The target is a type II toxin-antitoxin system PemK/MazF family toxin from an unclassified Methanohalophilus.

Target sequence: MRRDVILCQITSRKPADNCAVYVSDSDLSEGSLRQGSWVRVNKIFTMESSNVLKIIGNVHLYKQKEIQNKLLKLFL

Starting nanobody, numbered sequentially along the chain: QVQLVESGGGSVQAGGSLRLSCAASGVEGAIIFMGWFRQAPGKQREFVAAISVSFGTTYYADSVKGRFTITRDNAKNTMYLQMDSLKPEDTAVYYCNALIALRGRGLEHYWGQGTQVTVSS

A model of the two together, with the target as the first chain:
């Protein structure tokens, strides 16, 4: 059974563009993050779920909503 | 090749209802958002409603809140706009739009050809 997942590039350095959302360890509902990182919502790609090597955690709902709002701006 | 096909437009008296559909096909990747825009004669295209595919969150322009409802059938890659309490001001060509992340490409917008909605007094 094949499923694609939607991924965003994550980087430890703040991008120059206005399309990133900062995520720190305290924003995770599960797992941990060694270093605050930037989720680049304009750098989206897909892959088959079988190619995902590891899930290291989940973000809290409030951070999920922040990411969704940034994505909405790309739609509008 | 991605195609968006709208249906369900037509003519109706003020206070009536219509349901628009938009079916997406040829998607090699993931749909991020689907939504509706509209354009009345002599006006700029304006946002109507959107749904986040992954999260299911819905968004509406103030002018349609409480009257229009966007839903999606994940199994069919089809989005619906239920339009209730229609007003003559809702008369426009309604366009389906999707923000899609194609495999091996970035994010791109795709547009349908539009469906006419006419609301008479």
């Amino acid at each position: 059974m094949r499923r694609d997942v939607i991924l965003c590039q994550i980087t430890s350095r703040k991008p120059a563009d206005n399309c990133a959302v900062y995520v720190s360890d305290s924003d995770l509902s599960e797992g941990s993050l060694r270093q605050g990182s930037w989720v680049r919502v304009n750098k989206i790609f897909t892959m088959e779920s079988s190619n995902v090597l590891k899930i290291i955690g989940n973000v809290h709902l409030y951070k999920q909503k922040e990411i969704q709002n940034k994505l909405l701006k790309l739609f509008l | 090749q991605v195609q968006l096909v709208e249906s369900g437009g037509g003519s109706v008296q003020a206070g009536g209802s219509l349901r628009l559909s938009c079916a997406a096909s040829g998607v090699e990747g993931a749909i991020i958002f689907m939504g509706w825009f509209r354009q009345a004669p002599g006006k700029q295209r304006e946002f109507v409603a959107a749904i986040s595919v992954s999260f299911g969150t819905t968004y509406y322009a103030d002018s349609v809140k409480g009257r229009f409802t966007i839903t999606r059938d994940n199994a069919k890659n089809t989005m619906y706009l239920q339009m209730d309490s229609l007003k003559p001001e809702d008369t426009a060509v309604y366009y389906c739009n999707a923000l899609i992340a194609l495999r091996g490409r970035g994010l791109e917008h795709y547009w349908g050809q539009g469906t006419q909605v006419t609301v008479s007094s």

Every structure here is modelled, and every statement about binding is a prediction from the modelled interface, not a measurement.

## Step 1: Position 32

The CDR1 swap p.Ile32Val leaves predicted affinity about the same. The binder's Ile32 rests against target Ile6 and Ile44, whereas valine, one carbon shorter, reaches only Ile6. The lost contact seems to cost little, and the starting design remains the current lead.

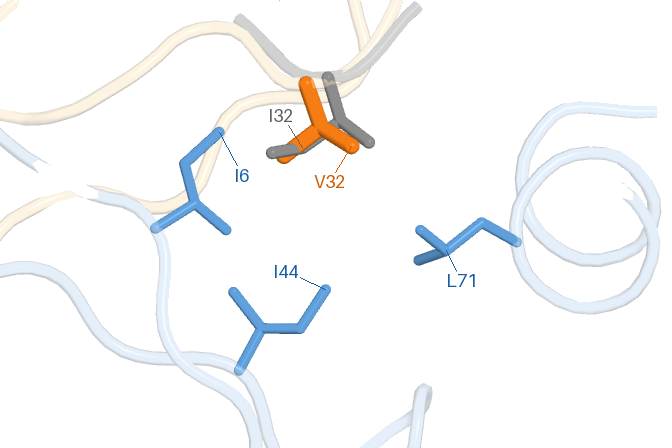
The swap p.Ile32Val beside target Ile6, Ile44 and Leu71, with the old side chain gray, the new one orange and target residues blue. The close-ups each come from a single predicted structure, whose polar contacts are dashed; a bond that most other predictions lack is treated as absent in the text.

## Step 2: Positions 55 and 103

With p.Phe55Leu in CDR2 and p.Arg103Trp in CDR3, computed binding is essentially unchanged. Leucine meets target Gln68, as phenylalanine does. Tryptophan removes a positive charge near target Arg2 and lies against Arg2 and Asp4. Elsewhere, the binder gains hydrogen bonds from Ser52 and Tyr59 but loses one from Thr57, along with some nonpolar contact. Gains and losses may cancel, and neither swap is kept.

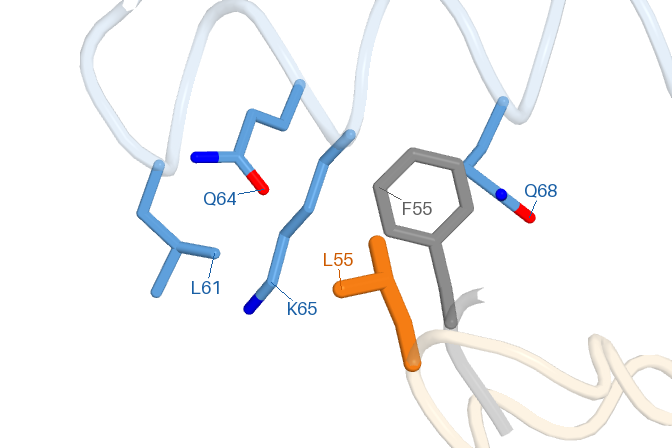
The swap p.Phe55Leu with target Leu61, Gln64, Lys65 and Gln68.

## Step 3: Positions 33 and 54

Predicted affinity is higher with p.Phe33Ile in CDR1 and p.Ser54Tyr in CDR2. Isoleucine keeps the contacts with Leu71 and Phe75 on the target helix but gives up Leu72. Where serine only grazes Ile6 on a target strand, tyrosine lays a broad ring against it. The binder's framework residue Phe47 also reaches target Phe75. Better nonpolar fit is a plausible explanation, though neither swap can be credited alone. Both enter the current lead.

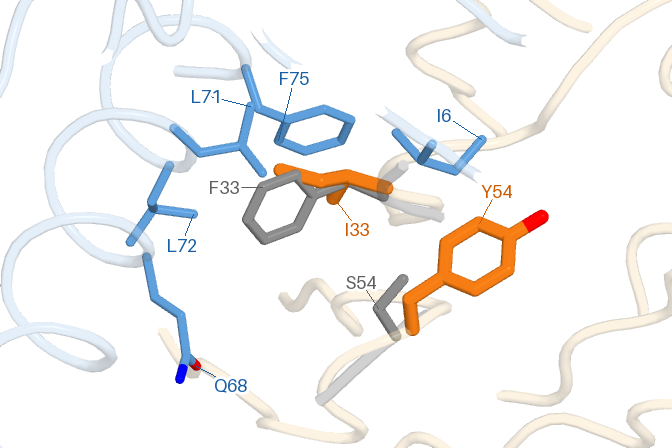
The swaps p.Phe33Ile and p.Ser54Tyr with target Ile6, Gln68, Leu71, Leu72 and Phe75.

## Step 4: Positions 30 and 104

Combining p.Ala30Ile in CDR1 with p.Gly104Trp in CDR3 is disfavored by the calculation. The binder's Ala30 touches target Ile6, and isoleucine extends this to Asp4 and Thr46, while Tyr54 of the binder loses its hold on Ile6. Neither glycine nor tryptophan at 104 engages the target steadily. The larger residue 30 may compete with Tyr54, but the cause is not isolated. The pair is dropped.

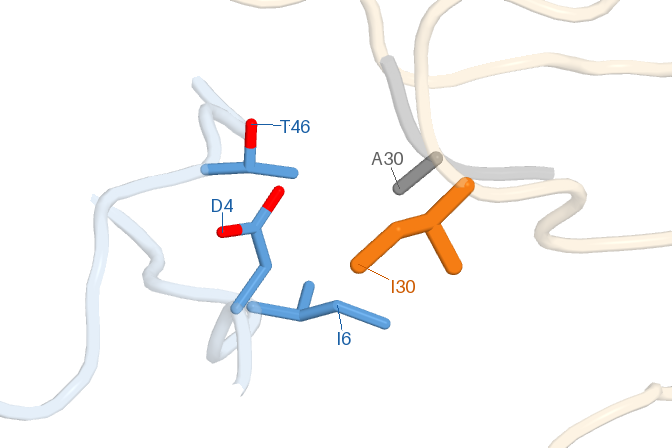
The swap p.Ala30Ile with target Asp4, Ile6 and Thr46.

## Step 5: Positions 32, 50 and 59

Computed binding goes down sharply with p.Ile32Pro in CDR1 plus p.Ala50Gln and p.Tyr59Arg in CDR2. In the current lead, Ile32 touches target Ile6, Ile44 and Leu71, Ala50 meets target Phe75, and Tyr59 covers target Leu72. The variant cannot be placed reliably, so its contacts are unknown. Proline could distort the loop, and glutamine and arginine bring polar groups to a hydrophobic surface. All three are discarded.

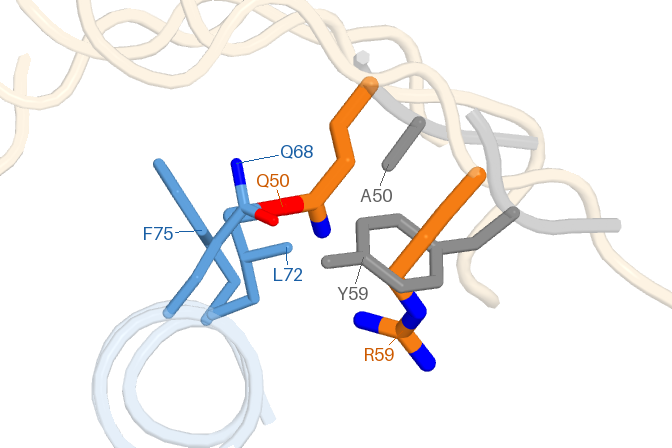
The swaps p.Tyr59Arg and p.Ala50Gln with target Gln68, Leu72 and Phe75.

## Step 6: Positions 99, 103 and 104

The CDR3 swaps p.Leu99Phe, p.Arg103Gly and p.Gly104Trp are computed to be roughly neutral. Phenylalanine retains leucine's contacts with target Leu74 and Phe75 and adds Leu71. Binder positions 103 and 104 previously have no stable partner; now Gly103 brushes target Phe45 and Thr46, and Trp104 leans on Phe45. Perhaps offsetting this, the binder's Ile32 and Phe47 lose helix contacts, and its His109 loses a hydrogen bond to the target Leu74 backbone. The current lead stands.

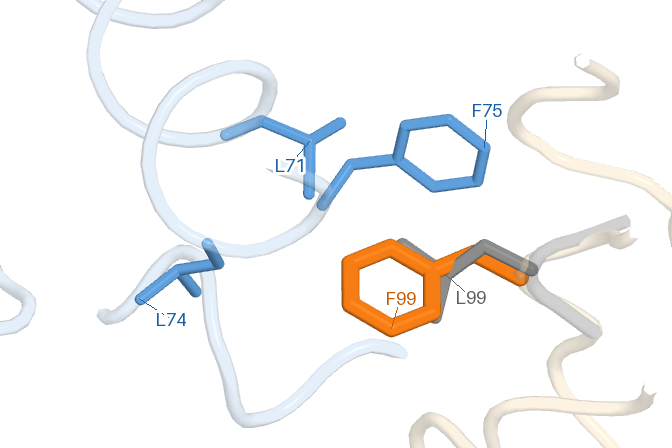
The swap p.Leu99Phe with target Leu71, Leu74 and Phe75.

## Step 7: Positions 103 and 104

Together, p.Arg103Gly and p.Gly104Trp make no appreciable difference to predicted affinity. The binder's Gly103 only skims target Ile44, its Trp104 finds no lasting partner, and its Ala30 slips off target Ile6. The arginine has no steady contact to lose, which may explain the indifference. Comparison with step 6 suggests that Phe99 adds little in this setting. Nothing is carried forward.

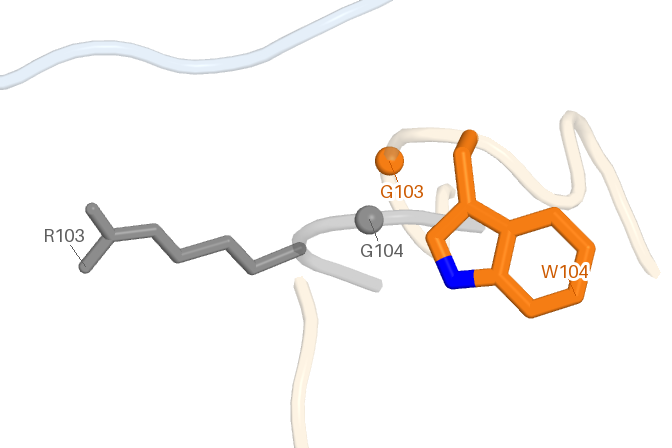
The swaps p.Arg103Gly and p.Gly104Trp, with no target residue close enough to be drawn.

## Step 8: Positions 55 and 101

Predicted affinity is lower after p.Phe55Leu and the CDR3 swap p.Ala101Gly. Leucine spreads beyond target Gln68 to Leu61, Gln64 and Lys65. Glycine trades alanine's contact with target Ile44 for a backbone hydrogen bond to Thr46. The binder also loses the contact of Tyr54 with target Ile6 and the bond from His109 to the target Leu74 backbone. New contacts around the helix apparently fail to repay these losses, and both swaps are set aside.

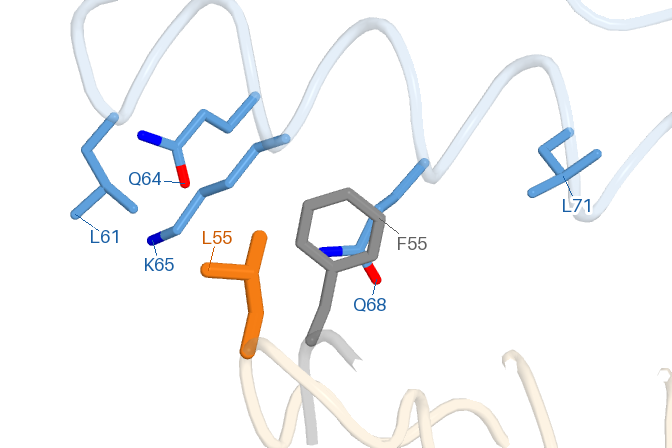
The swap p.Phe55Leu with target Leu61, Gln64, Lys65, Gln68 and Leu71.

## Step 9: Positions 33, 54 and 101

The set p.Ile33Ser, p.Tyr54Val and p.Ala101Phe is strongly disfavored by the calculation. In the current lead, Ile33 sits against target Leu71 and Phe75, Tyr54 against target Ile6, and Ala101 against target Ile44. No dependable arrangement emerges for the variant. Serine and valine offer less nonpolar surface, while phenylalanine may be too large for alanine's place; any of these could contribute. None is retained.

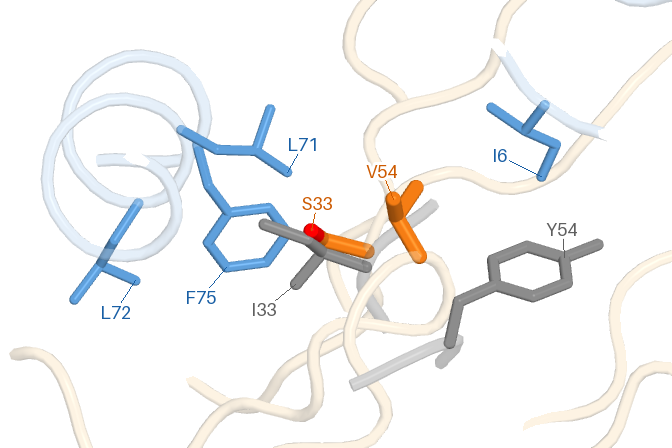
The swaps p.Ile33Ser and p.Tyr54Val with target Ile6, Leu71, Leu72 and Phe75.

## Step 10: Positions 99, 101 and 103

With p.Leu99Phe, p.Ala101Ser and p.Arg103Gly, computed binding goes up. Phenylalanine takes over leucine's contacts with target Leu74 and Phe75, and Gly103 lightly touches target Ile44. Serine stays against Ile44, as alanine does, and adds a hydrogen bond to its backbone. The gain comes although the binder's Ala30 loses its contact with target Ile6 and its His109 loses the bond to target Leu74.

A small hydroxyl-bearing residue suits exposed strand backbone, making Ser101 an attractive explanation. However, the neutral variant of step 6 also differs at position 104, so serine's role is not isolated. All three swaps join the current lead.

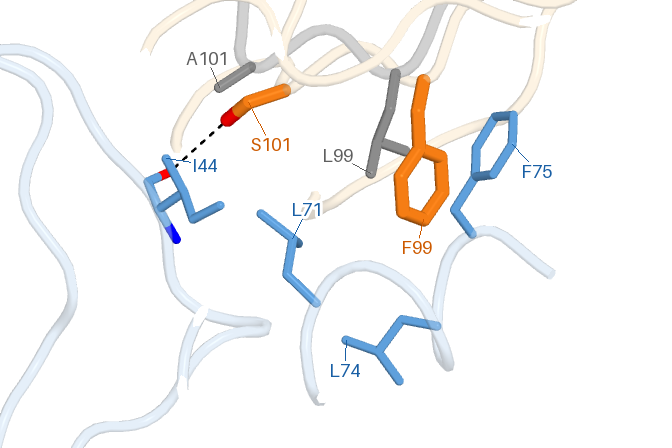
The swaps p.Leu99Phe and p.Ala101Ser with target Ile44, Leu71, Leu74 and Phe75.

## Step 11: Position 30

On its own, p.Ala30Ile is computed to be favorable. Alanine now has only glancing contact with target Ile6 and Thr46, whereas isoleucine settles along target Ile44, Phe45 and Thr46, probably covering strand surface that a methyl group cannot. The binder's Leu107 moves from target Ile44 to Asn42. In step 4 the same swap accompanies Trp104 and a different CDR3, and it meets a partly different patch, so context appears to matter. Ile30 becomes part of the current lead.

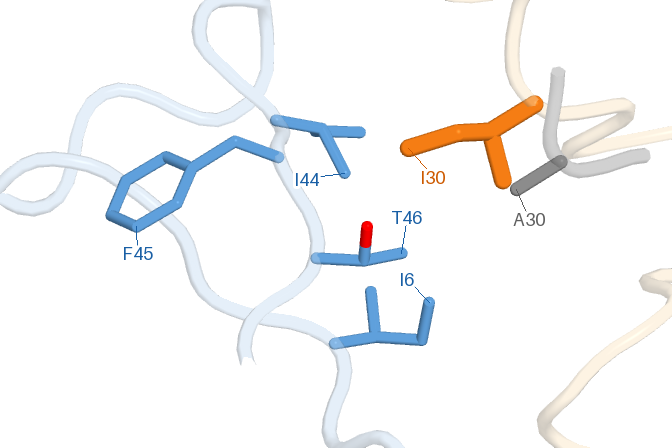
The swap p.Ala30Ile with target Ile6, Ile44, Phe45 and Thr46.

## Step 12: Positions 54, 55 and 101

Predicted affinity is much lower with p.Tyr54Trp, p.Phe55Tyr and p.Ser101Leu. Tryptophan leaves target Ile6 for Gln68 and Leu71, and Tyr55 does not maintain phenylalanine's contact with Gln68. Leucine gives up serine's hydrogen bond and lies across target Ile44, Phe45 and Thr46. Meanwhile the binder's Ile30 and Ile32 both lose target Ile44, suggesting that added bulk displaces useful neighbors. The swaps are not adopted.

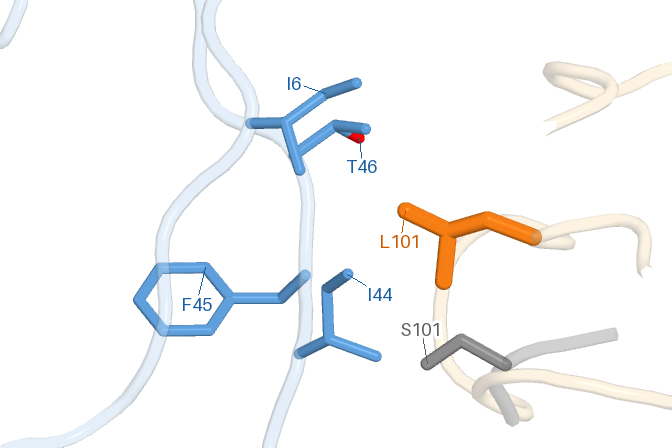
The swap p.Ser101Leu with target Ile6, Ile44, Phe45 and Thr46.

## Step 13: Alanine at position 35

The single CDR1 swap p.Gly35Ala sends computed binding steeply down. Glycine has only faint contact with target Phe75. Alanine presses against that ring, and the binder's Ala50 loses contact with it. The added methyl group may occupy space that Phe75 needs to seat properly. Gly35 stays.

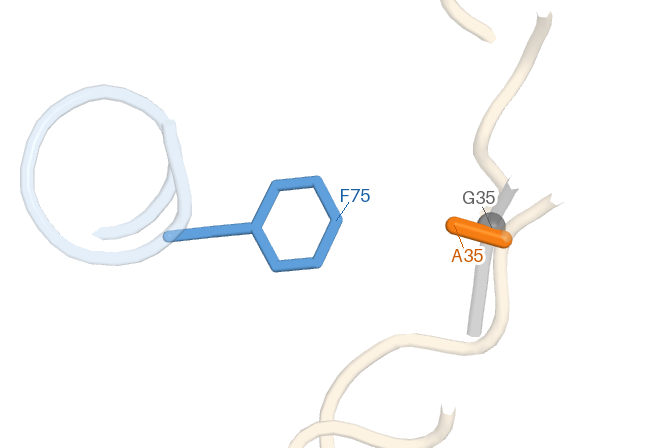
The swap p.Gly35Ala with target Phe75.

## Step 14: Serine at position 35

The swap p.Gly35Ser is computed to be strongly unfavorable. Serine also contacts target Phe75 more fully than glycine does, and the binder's Ile33 loses target Leu71. Since both a polar and a nonpolar small side chain carry a large penalty, lack of room is a likelier cause than polarity. The current lead keeps its glycine.

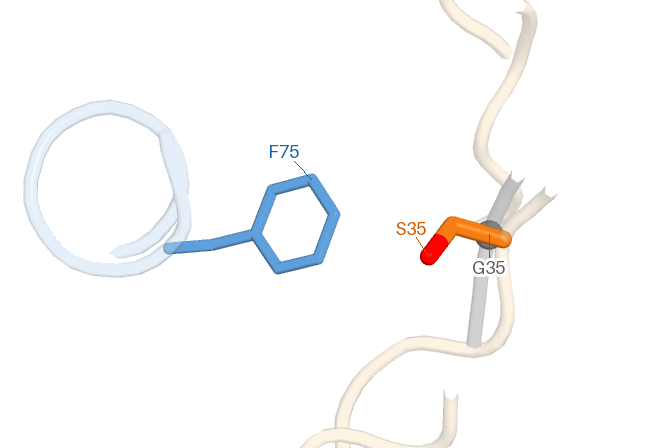
The swap p.Gly35Ser with target Phe75.

## Step 15: Positions 55 and 106

Pairing p.Phe55Leu with p.Gly106Phe in CDR3 makes predicted affinity far lower. Leucine still meets target Gln68, but the binder's Thr57 loses its hydrogen bond there. Phe106 rests on target Asn42 and Lys43, which glycine only grazes, and the binder's Leu107 gains a backbone hydrogen bond with Asn42. These mostly added contacts do not explain the drop. The loop may need glycine's flexibility, though that is untested. Neither swap is kept.

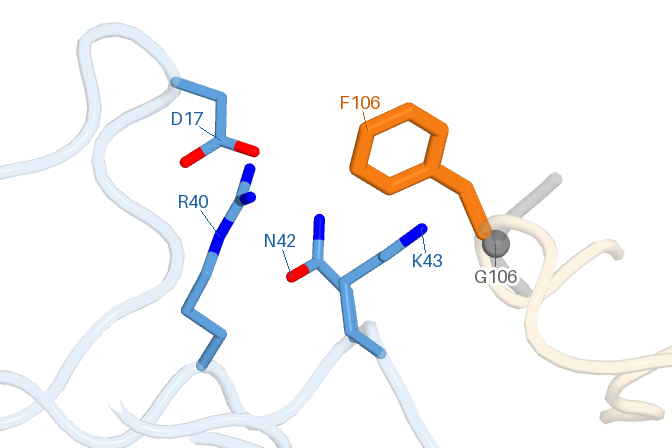
The swap p.Gly106Phe with target Asp17, Arg40, Asn42 and Lys43.

## Step 16: Positions 99, 103 and 104

Computed binding falls a long way with p.Phe99Leu, p.Gly103Arg and p.Gly104Tyr, and the binder shifts on the target. Leucine holds target Phe75 but not Leu74. Unlike glycine, which skims the target from Asn42 to Ile44, Arg103 forms a salt bridge with Asp4, at the price of approaching the like-charged Arg2. Tyr104 lacks glycine's backbone hydrogen bond to target Lys43 and scarcely reaches Thr46. The binder's Ile30 and Ile32 also leave target Ile44. The salt bridge seems unable to offset this rearrangement, and the current lead is unchanged.

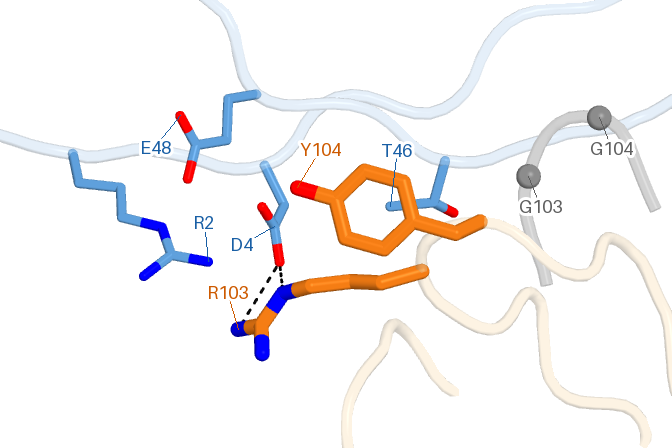
The swaps p.Gly103Arg and p.Gly104Tyr with target Arg2, Asp4, Thr46 and Glu48, the old binder being laid onto the new pose.

## What the target asks of a binder

The best design is that of step 11, carrying p.Ala30Ile, p.Phe33Ile, p.Ser54Tyr, p.Leu99Phe, p.Ala101Ser and p.Arg103Gly. Its predicted affinity is far higher than that of the starting nanobody, and its interface is modelled with moderate confidence.

Final sequence: QVQLVESGGGSVQAGGSLRLSCAASGVEGIIIIMGWFRQAPGKQREFVAAISVYFGTTYYADSVKGRFTITRDNAKNTMYLQMDSLKPEDTAVYYCNAFISLGGRGLEHYWGQGTQVTVSS

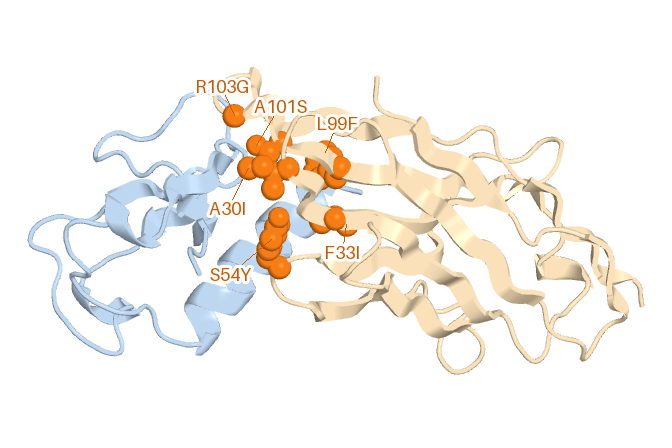
The whole final complex, with the target pale blue, the binder pale orange and side chains that differ from the start as orange spheres.

The predictions favor a largely nonpolar enclosure for target Phe75, built from the binder's Ile33, Phe37, Phe47, Ala50, Phe99 and His109, with Gly35 leaving room. His109 also hydrogen-bonds to the Phe75 backbone. Further along the target helix, Leu72 takes the ring of binder Tyr59, and Gln68 is met by binder Phe55 and a hydrogen bond from Thr57.

On the target's strands, the calculations favor branched hydrophobic residues at binder positions 30 and 32 against target Ile44, tyrosine at 54 against target Ile6, and a small residue at 101, where serine can bond to the Ile44 backbone. The best design has glycines at 103, 104 and 106, beside the target loop at Asn42 and Lys43.

The clearest thing to avoid is a side chain at binder position 35. Evidence from combined swaps also warns, less directly, against bulk at 101 or 106 and against polar replacements facing the helix's hydrophobic side. Added contacts are no guarantee of higher predicted affinity, especially when they displace existing ones.